# Mutating a nanobody against a protein-tyrosine-phosphatase

The target is a protein-tyrosine-phosphatase from Gammaproteobacteria.

Target sequence: MGARAGLDGDFRQVDFARVERLVFVCLGNICRSPFGECVAQRHGIPSAGFGLSTTTGVPAFDLGVETALERGVDMRSHLTTDFTDFNVLDTDLLLVMELRHAQLLKGMLGESNAQIALLGNWARPRRLHIHDPHIHGKAYFEHCYAIIENATENLIKQYLAHRSFRPRE

Starting nanobody, numbered sequentially along the chain: QVQLVESGGGLVQPGGSLRLSCAASGFTFSNYNMNWYRQVPGQGLEWVTSITASGSTYYADSVKGRFTVSRDNPKSTVSLQMNSLKPEDTGVYYCMAWFKIVFTGPHWGQGTQVTVSS

The two are predicted to dock like this:
Amino acid sequence: MGARAGLDGDFRQVDFARVERLVFVCLGNICRSPFGECVAQRHGIPSAGFGLSTTTGVPAFDLGVETALERGVDMRSHLTTDFTDFNVLDTDLLLVMELRHAQLLKGMLGESNAQIALLGNWARPRRLHIHDPHIHGKAYFEHCYAIIENATENLIKQYLAHRSFRPRE
Amino acid sequence: QVQLVESGGGLVQPGGSLRLSCAASGFTFSNYNMNWYRQVPGQGLEWVTSITASGSTYYADSVKGRFTVSRDNPKSTVSLQMNSLKPEDTGVYYCMAWFKIVFTGPHWGQGTQVTVSS
């Protein structure tokens, strides 16, 4: 049973053996990707983030910082990084929030071996998109961050299962 | 060579306490975040708590208020005080570190068994 839309087929499969870093990507790097990055860091997982179109060196959005703190996620020291200022590594897993962002990023990367996946694949229930909360109120941020946290934690569990935590022999 | 060695596990009755320790060597301990994970029967690997190089602490919801993580940088140790233990806390507890600069895979200790049972 393939996905009914089939639109996300290129962004569902990950070779976790090749992954050394989780890189969270949204458009502005001020709301969604900073939160995912900080969740991964809280869990002791190497992580980074950038925005597809932003200005490097800008703090995360104030309402997002406040909402994240209430969830035990500290984004207060976050500064944005634009794609043009970010060094993508071949061992990166680039975790994007929306299908159109994944498609844009694939075109921008060219010959890179970095892998691209939709973070919402790990949300339960599964989501195609994790929509931008920026212009919405606090309740929307709370909902968005619950989804990102759930997806990131499920992803990490799968990632660690593939990364050599295998008692044998 | 990076080594992490857990100790302090054992058998304890519900409501009891244990203190786990993780002795670290082979790296500059004070520069790195340290993590506790556990393998619970039937549930796989579960994050328990983390402590940053600067001393900030984070806990899974299931252990908040009962567990306290701490570090002793001069002794290169991280400790986990576990109070009000429940049967669902039974599992093998692992200390973990992951070095961002080299992006090598996680370093795990051998684990220490905690069993909470009447």
């Amino acid at each position: 049973m393939g996905a009914r839309a089939g639109l996300d087929g290129d962004f569902r499969q990950v070779d976790f053996a090749r992954v050394e870093r989780l890189v969270f990507v949204c458009l502005g790097n001020i709301c969604r990707s900073p939160f995912g990055e900080c969740v991964a860091q809280r869990h002791g997982i190497p992580s980074a983030g950038f925005g597809l179109s932003t200005t490097t060196g800008v703090p995360a959005f104030d309402l997002g910082v406040e909402t994240a703190l209430e969830r035990g996620v500290d984004m207060r020291s976050h500064l944005t990084t634009d794609f043009t200022d970010f060094n993508v590594l071949d061992t990166d897993l680039l975790l994007v929030m929306e299908l159109r962002h994944a498609q844009l990023l694939k075109g921008m990367l060219g010959e890179s071996n970095a892998q691209i996946a939709l973070l919402g694949n790990w949300a339960r229930p599964r989501r195609l998109h994790i929509h931008d909360p920026h212009i919405h109120g606090k309740a929307y941020f709370e909902h968005c961050y619950a989804i990102i946290e759930n997806a990131t934690e499920n992803l990490i569990k799968q990632y660690l299962a593939h990364r050599s935590f295998r008692p044998r022999e | 060579q990076v080594q992490l060695v857990e100790s302090g596990g054992g058998l304890v009755q519900p409501g009891g306490s244990l203190r786990l320790s993780c002795a670290a060597s082979g790296f500059t301990f004070s520069n790195y975040n340290m993590n506790w994970y556990r393998q619970v029967p039937g549930q796989g690997l579960e994050w328990v708590t983390s402590i940053t190089a600067s001393g900030s602490t984070y806990y899974a919801d299931s252990v908040k208020g009962r567990f306290t993580v701490s570090r002793d940088n001069p002794k290169s140790t991280v400790s986990l005080q576990m109070n009000s233990l429940k049967p669902e806390d039974t599992g093998v507890y692992y200390c973990m570190a992951w070095f961002k600069i080299v992006f090598t895979g996680p370093h795990w200790g051998q684990g220490t068994q905690v069993t909470v049972s009447s």

All structures and binding changes here are computed predictions, not laboratory measurements.

## Round 1: W98Y and F103Y

Q: Is the starting binder, our template, improved by W98Y and F103Y?

A: It appears not; predicted binding worsens greatly. In the template's CDR3, W98 rests against target I45, P46, Y159 and L160, while F103 meets target E20, R21 and P46. Tyrosine shrinks the first side chain and adds a hydroxyl to the second. The variant has no reliable placement on the target, and this round cannot separate the two effects.

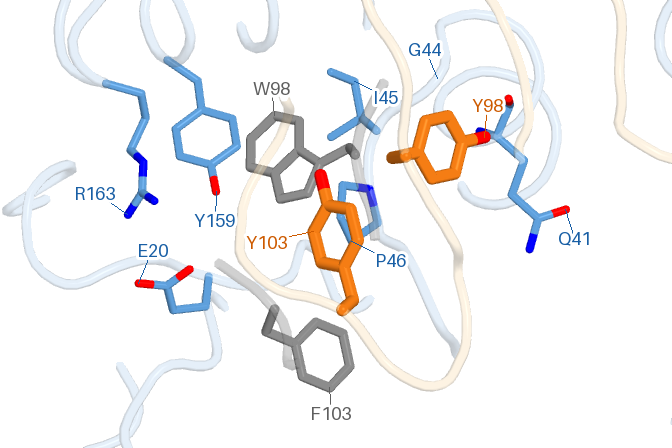
W98Y and F103Y overlaid on the template's pose near target E20, I45, P46 and Y159, with old side chains gray, new ones orange and target residues blue. Throughout, dashed lines are the polar contacts of just the one model drawn; the text goes by what most predictions agree on, which may be fewer bonds.

## Round 2: N33F

Q: Would N33F hurt the binder's grip on the target?

A: Yes, it is predicted to weaken binding. N33, in CDR1, has no lasting target contact, and phenylalanine only grazes target Q41 and R42. A hydrophobic ring may gain too little beside these polar residues to justify its bulk. The template stays.

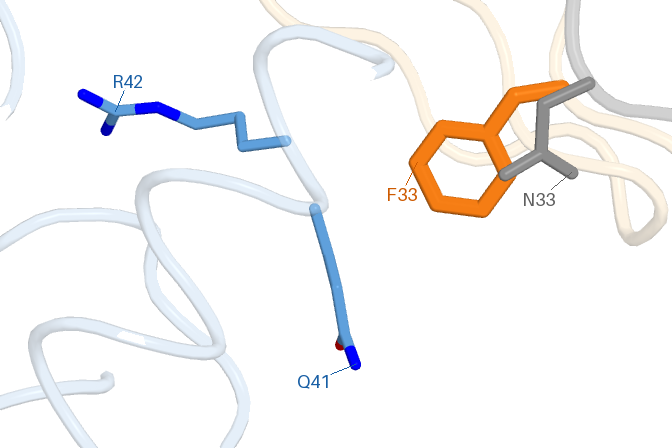
N33F beside target Q41 and R42.

## Round 3: W98Y

Q: If W98Y were made alone, would binding suffer?

A: Yes, predicted binding would suffer badly. The contacts of binder W98 with target I45, P46, Y159 and L160 give way to an uncertain placement, so this mutation is damaging even without F103Y. Tyrosine's smaller ring probably cannot cover this hydrophobic patch as tryptophan does.

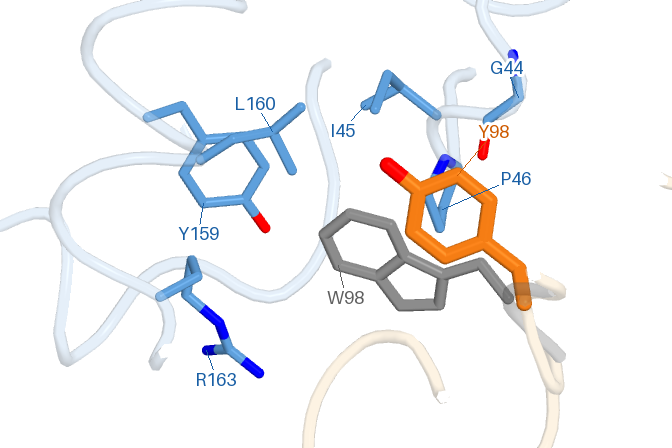
W98Y overlaid on the template's pose, with target I45, P46, Y159 and L160.

## Round 4: S50Y and T104I

Q: Is the S50Y and T104I variant going to bind worse?

A: Yes, far worse in the prediction. In the template, S50 of CDR2 hydrogen-bonds to the backbone of target R42, and T104 of CDR3 brushes target E20 and R163. The variant finds no dependable position. Tyrosine may be too long to preserve serine's bond, while isoleucine removes a hydroxyl near charged residues; either could be responsible.

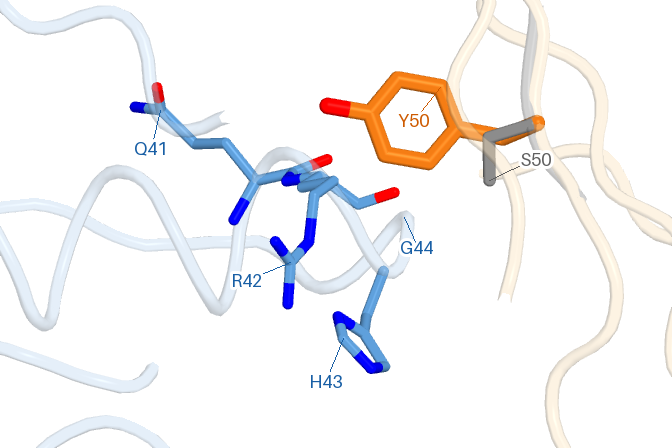
S50Y overlaid on the template's pose, with target Q41, R42, H43 and G44.

## Round 5: F99N

Q: Could you help me understand how F99N affects recognition of the target?

A: Predicted recognition suffers severely. Binder F99 has no regular target contact, yet with asparagine there the complex cannot be placed reliably. The contacts do not explain this. Perhaps the ring supports CDR3 from within, positioning its neighbor W98.

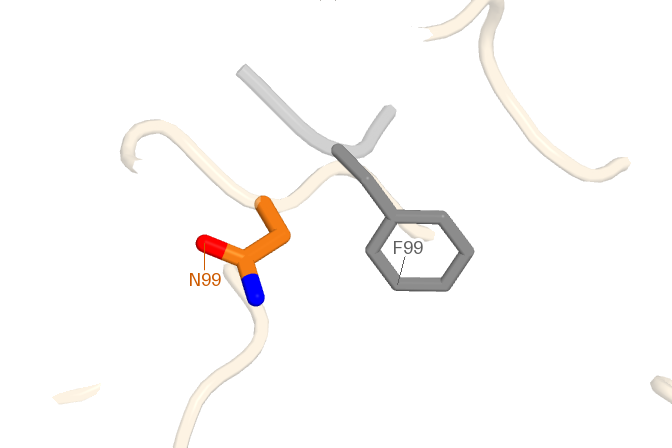
F99N, with no target residue near enough to draw.

## Round 6: Y58W and G105F

Q: Does binding rise after Y58W and G105F?

A: No, it is predicted to stay about flat. At CDR2 position 58, tryptophan lies against target R42 as tyrosine does. In CDR3, G105 only skims target E20 and R163, whereas phenylalanine settles against R163. Aromatic rings can pair well with arginine, but the added bulk brings no clear net benefit, and neither mutation is kept.

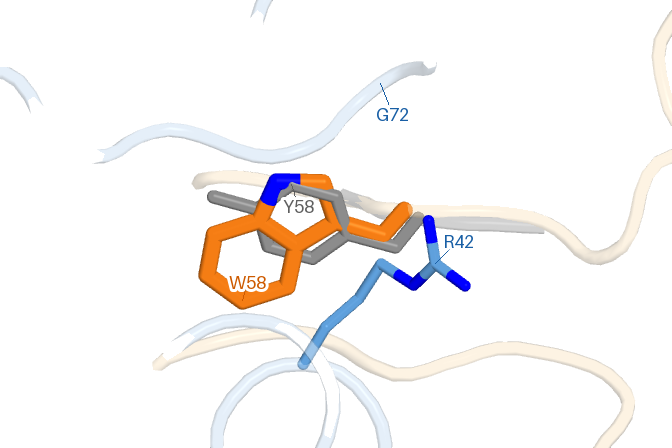
Y58W with target R42 and G72.

## Round 7: W98F

Q: Is this binder improved by W98F?

A: It appears not; modelled binding drops steeply. Phenylalanine leaves no trustworthy arrangement to replace binder W98's fit against target I45, P46, Y159 and L160. Since it lacks a hydroxyl, tyrosine's polarity cannot be the whole problem at this position. Tryptophan's size and shape are the likelier requirement.

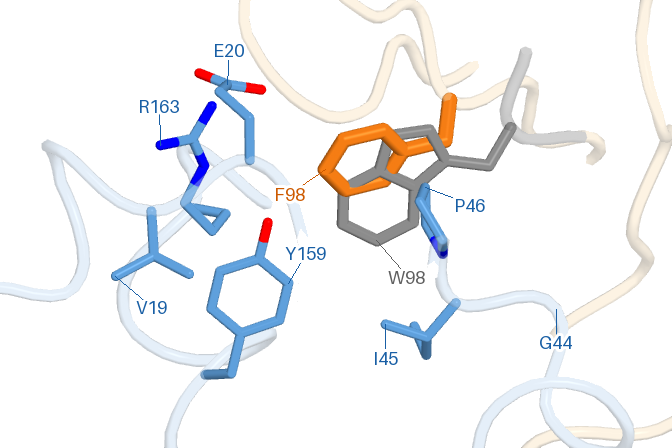
W98F near target I45, P46, Y159 and R163.

## Round 8: S50K and W98L

Q: Would S50K with W98L hurt the binder's grip?

A: Yes, it is expected to weaken binding greatly, leaving the binder's position unresolved. Lysine puts a long, positive side chain where binder S50 bonds to the backbone of target R42, itself positive. Leucine offers the target's hydrophobic patch much less surface than binder W98. The loss fits the other replacements at 98, though neither mutation is isolated here.

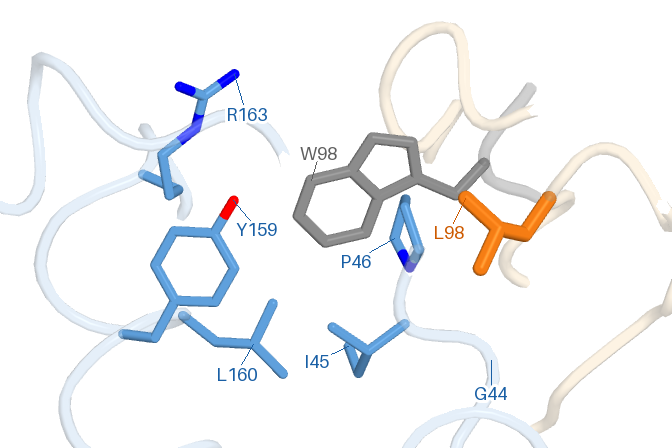
W98L overlaid on the template's pose, with target I45, P46, Y159 and L160.

## Round 9: G105F and P106L

Q: If G105F and P106L were made, would binding suffer?

A: Yes, predicted binding would suffer heavily. In the template's CDR3, G105 lightly contacts target E20 and R163, and P106 lightly contacts target L160 and R163. The variant has no convincing fit. G105F is tolerated alongside Y58W, so suspicion falls on P106L or the combination, perhaps because proline's rigidity helps shape the loop.

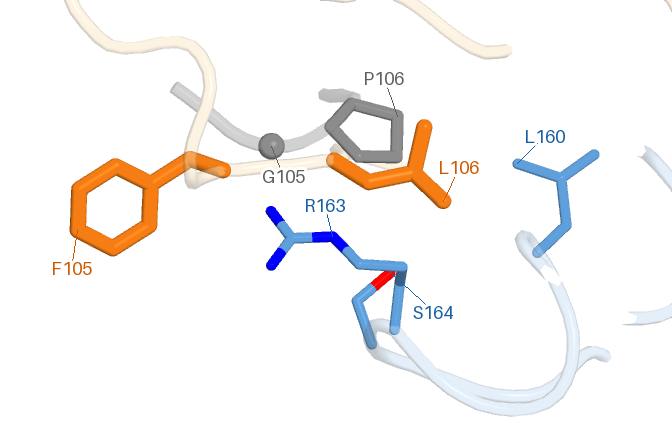
P106L and G105F with target L160, R163 and S164.

## Round 10: F103N

Q: Is the F103N variant going to bind worse?

A: No, it is predicted to bind better, and it becomes the template. Binder F103 leans on target E20, R21 and P46, while asparagine keeps only a glancing contact with E20. Reduced contact does not itself explain the gain. A small polar side chain may suit the charged E20 and R21 better than a hydrophobic ring, or let CDR3 sit more comfortably.

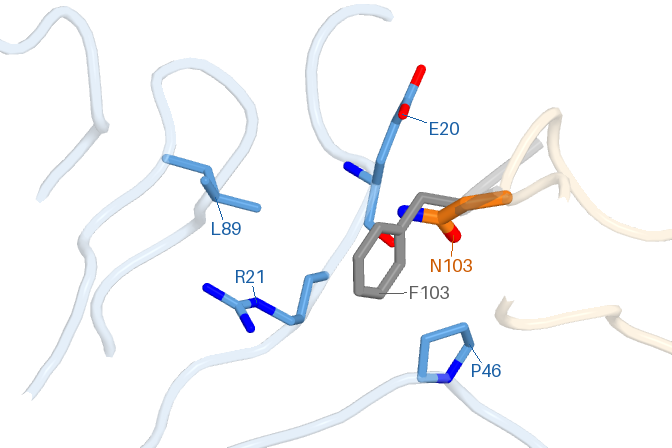
F103N with target E20, R21, P46 and L89.

## Round 11: N33F and W98Y

Q: What do N33F and W98Y do to the new template's recognition of the target?

A: Predicted recognition suffers greatly. In this template, binder N33 still lacks a steady contact, and binder W98 covers target I45, P46 and Y159. With both replaced, no reliable complex emerges. Each mutation is unfavorable alone in the starting binder, and carrying F103N does not rescue the pair.

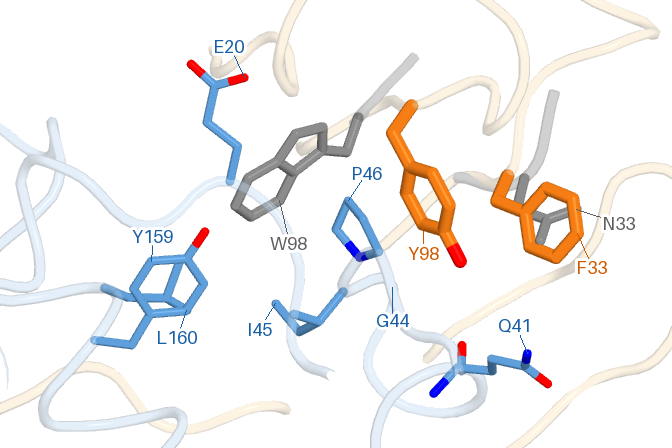
W98Y and N33F overlaid on the template's pose, with target Q41, I45, P46 and Y159.

## Round 12: T52L and A53P

Q: Does binding rise after T52L and A53P?

A: No, computed binding falls sharply. Neither CDR2 residue holds a consistent target contact in the template, and the variant's placement is uncertain, so contacts offer no explanation. Proline's backbone constraint or leucine's bulk might distort the loop and disturb binder S50 and Y58, which engage target R42.

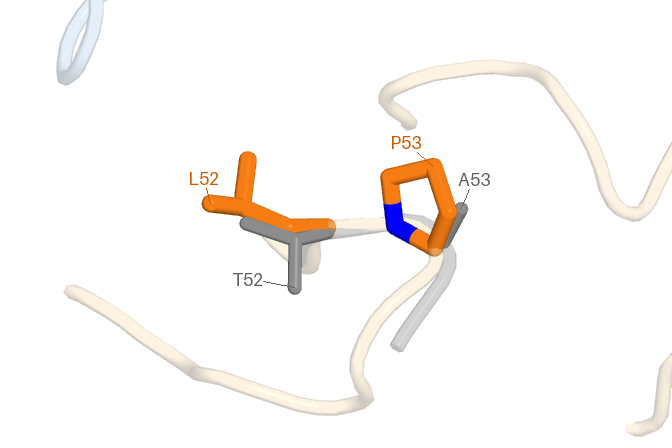
T52L and A53P overlaid on the template's pose, with no target residue within drawing range.

## Round 13: I101A and V102P

Q: Is this binder improved by I101A and V102P?

A: It appears so; predicted binding improves, and both join F103N in the template. Neither CDR3 position contacts the target steadily, before or after. Elsewhere, binder framework residue Y94 gains a hydrogen bond to the backbone of target R168, and binder P106 now presses against target R163. A trimmer, stiffer loop may seat the binder better, though the credit belongs to the pair.

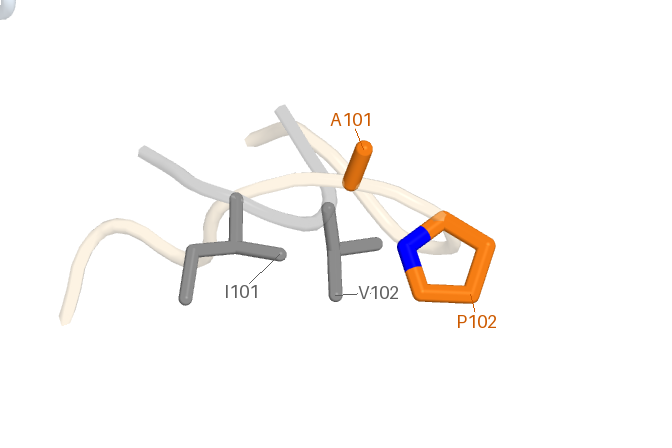
I101A and V102P with the old and new binders superimposed and no target residue close enough to show.

## Round 14: N33F and F99N

Q: Would N33F with F99N hurt the binder's grip?

A: Yes, it would weaken predicted binding drastically. Binder N33 and F99 still make no persistent target contact, yet the variant has no dependable placement. Both mutations are unfavorable singly in the starting binder, and any internal role for F99 may persist in the revised CDR3.

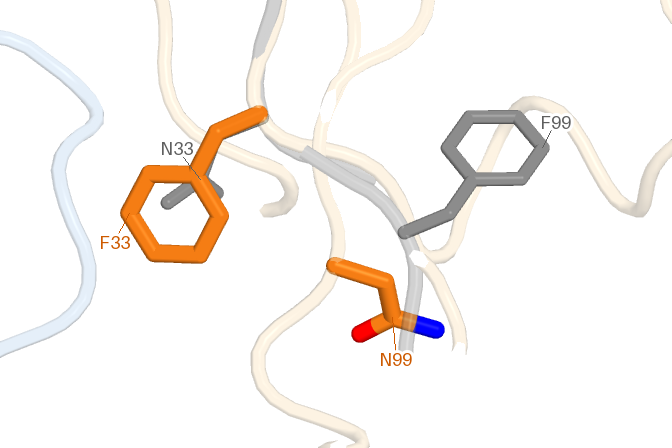
N33F and F99N overlaid on the template's pose, with no target residue near enough to draw.

## Round 15: N35I and T104W

Q: If N35I and T104W were made, would binding suffer?

A: Yes, modelled binding would suffer greatly. In the template, N35 of CDR1 grazes target H43 and G44, and T104 of CDR3 brushes target R163. The variant cannot be positioned with confidence. Both mutations replace small polar groups with more hydrophobic ones that may crowd the interface, but their effects are not separated. The template stays.

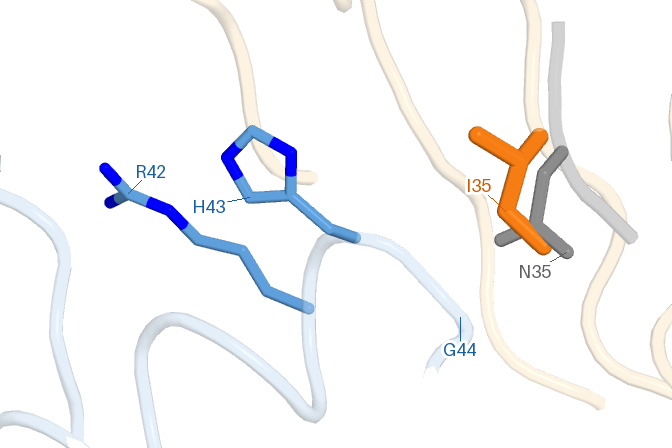
N35I with target R42, H43 and G44.

## What this target wants from a binder

The best design carries I101A, V102P and F103N. Its predicted binding is far better than the starting binder's, although confidence in the modelled interface is only moderate.

Final sequence: QVQLVESGGGLVQPGGSLRLSCAASGFTFSNYNMNWYRQVPGQGLEWVTSITASGSTYYADSVKGRFTVSRDNPKSTVSLQMNSLKPEDTGVYYCMAWFKAPNTGPHWGQGTQVTVSS

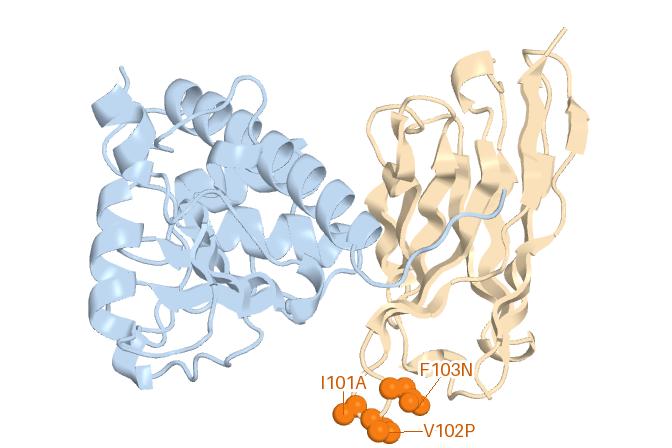
The whole final complex, with the target pale blue, the binder pale orange and the side chains changed from the start as orange spheres.

The predictions favor tryptophan at binder position 98, spanning target I45, P46, Y159 and L160. Hydrophobic framework residues extend that contact: binder L45 and W108 meet target L160 and F165, Y37 meets L160, and Y94 meets F165. At the target's R42 and H43, the model places the aromatic binder W47 against both and Y58 against R42. Binder hydroxyls bond to the target backbone, S50 to R42, Y37 to H43 and Y94 to R168. Of these residues, only W98 is tested by single mutations.

In CDR3, the predictions favor a small polar residue at 103, alanine and proline together at 101 and 102, and keeping F99 and probably P106, which rests on target R163. They disfavor smaller side chains at 98 and phenylalanine at 33. More tentatively, since the evidence comes from pairs, they argue against added bulk at 35, 50, 52 or 104 and proline at 53. Here the predicted gains come from smaller side chains in CDR3, while adding hydrophobic bulk is neutral at best.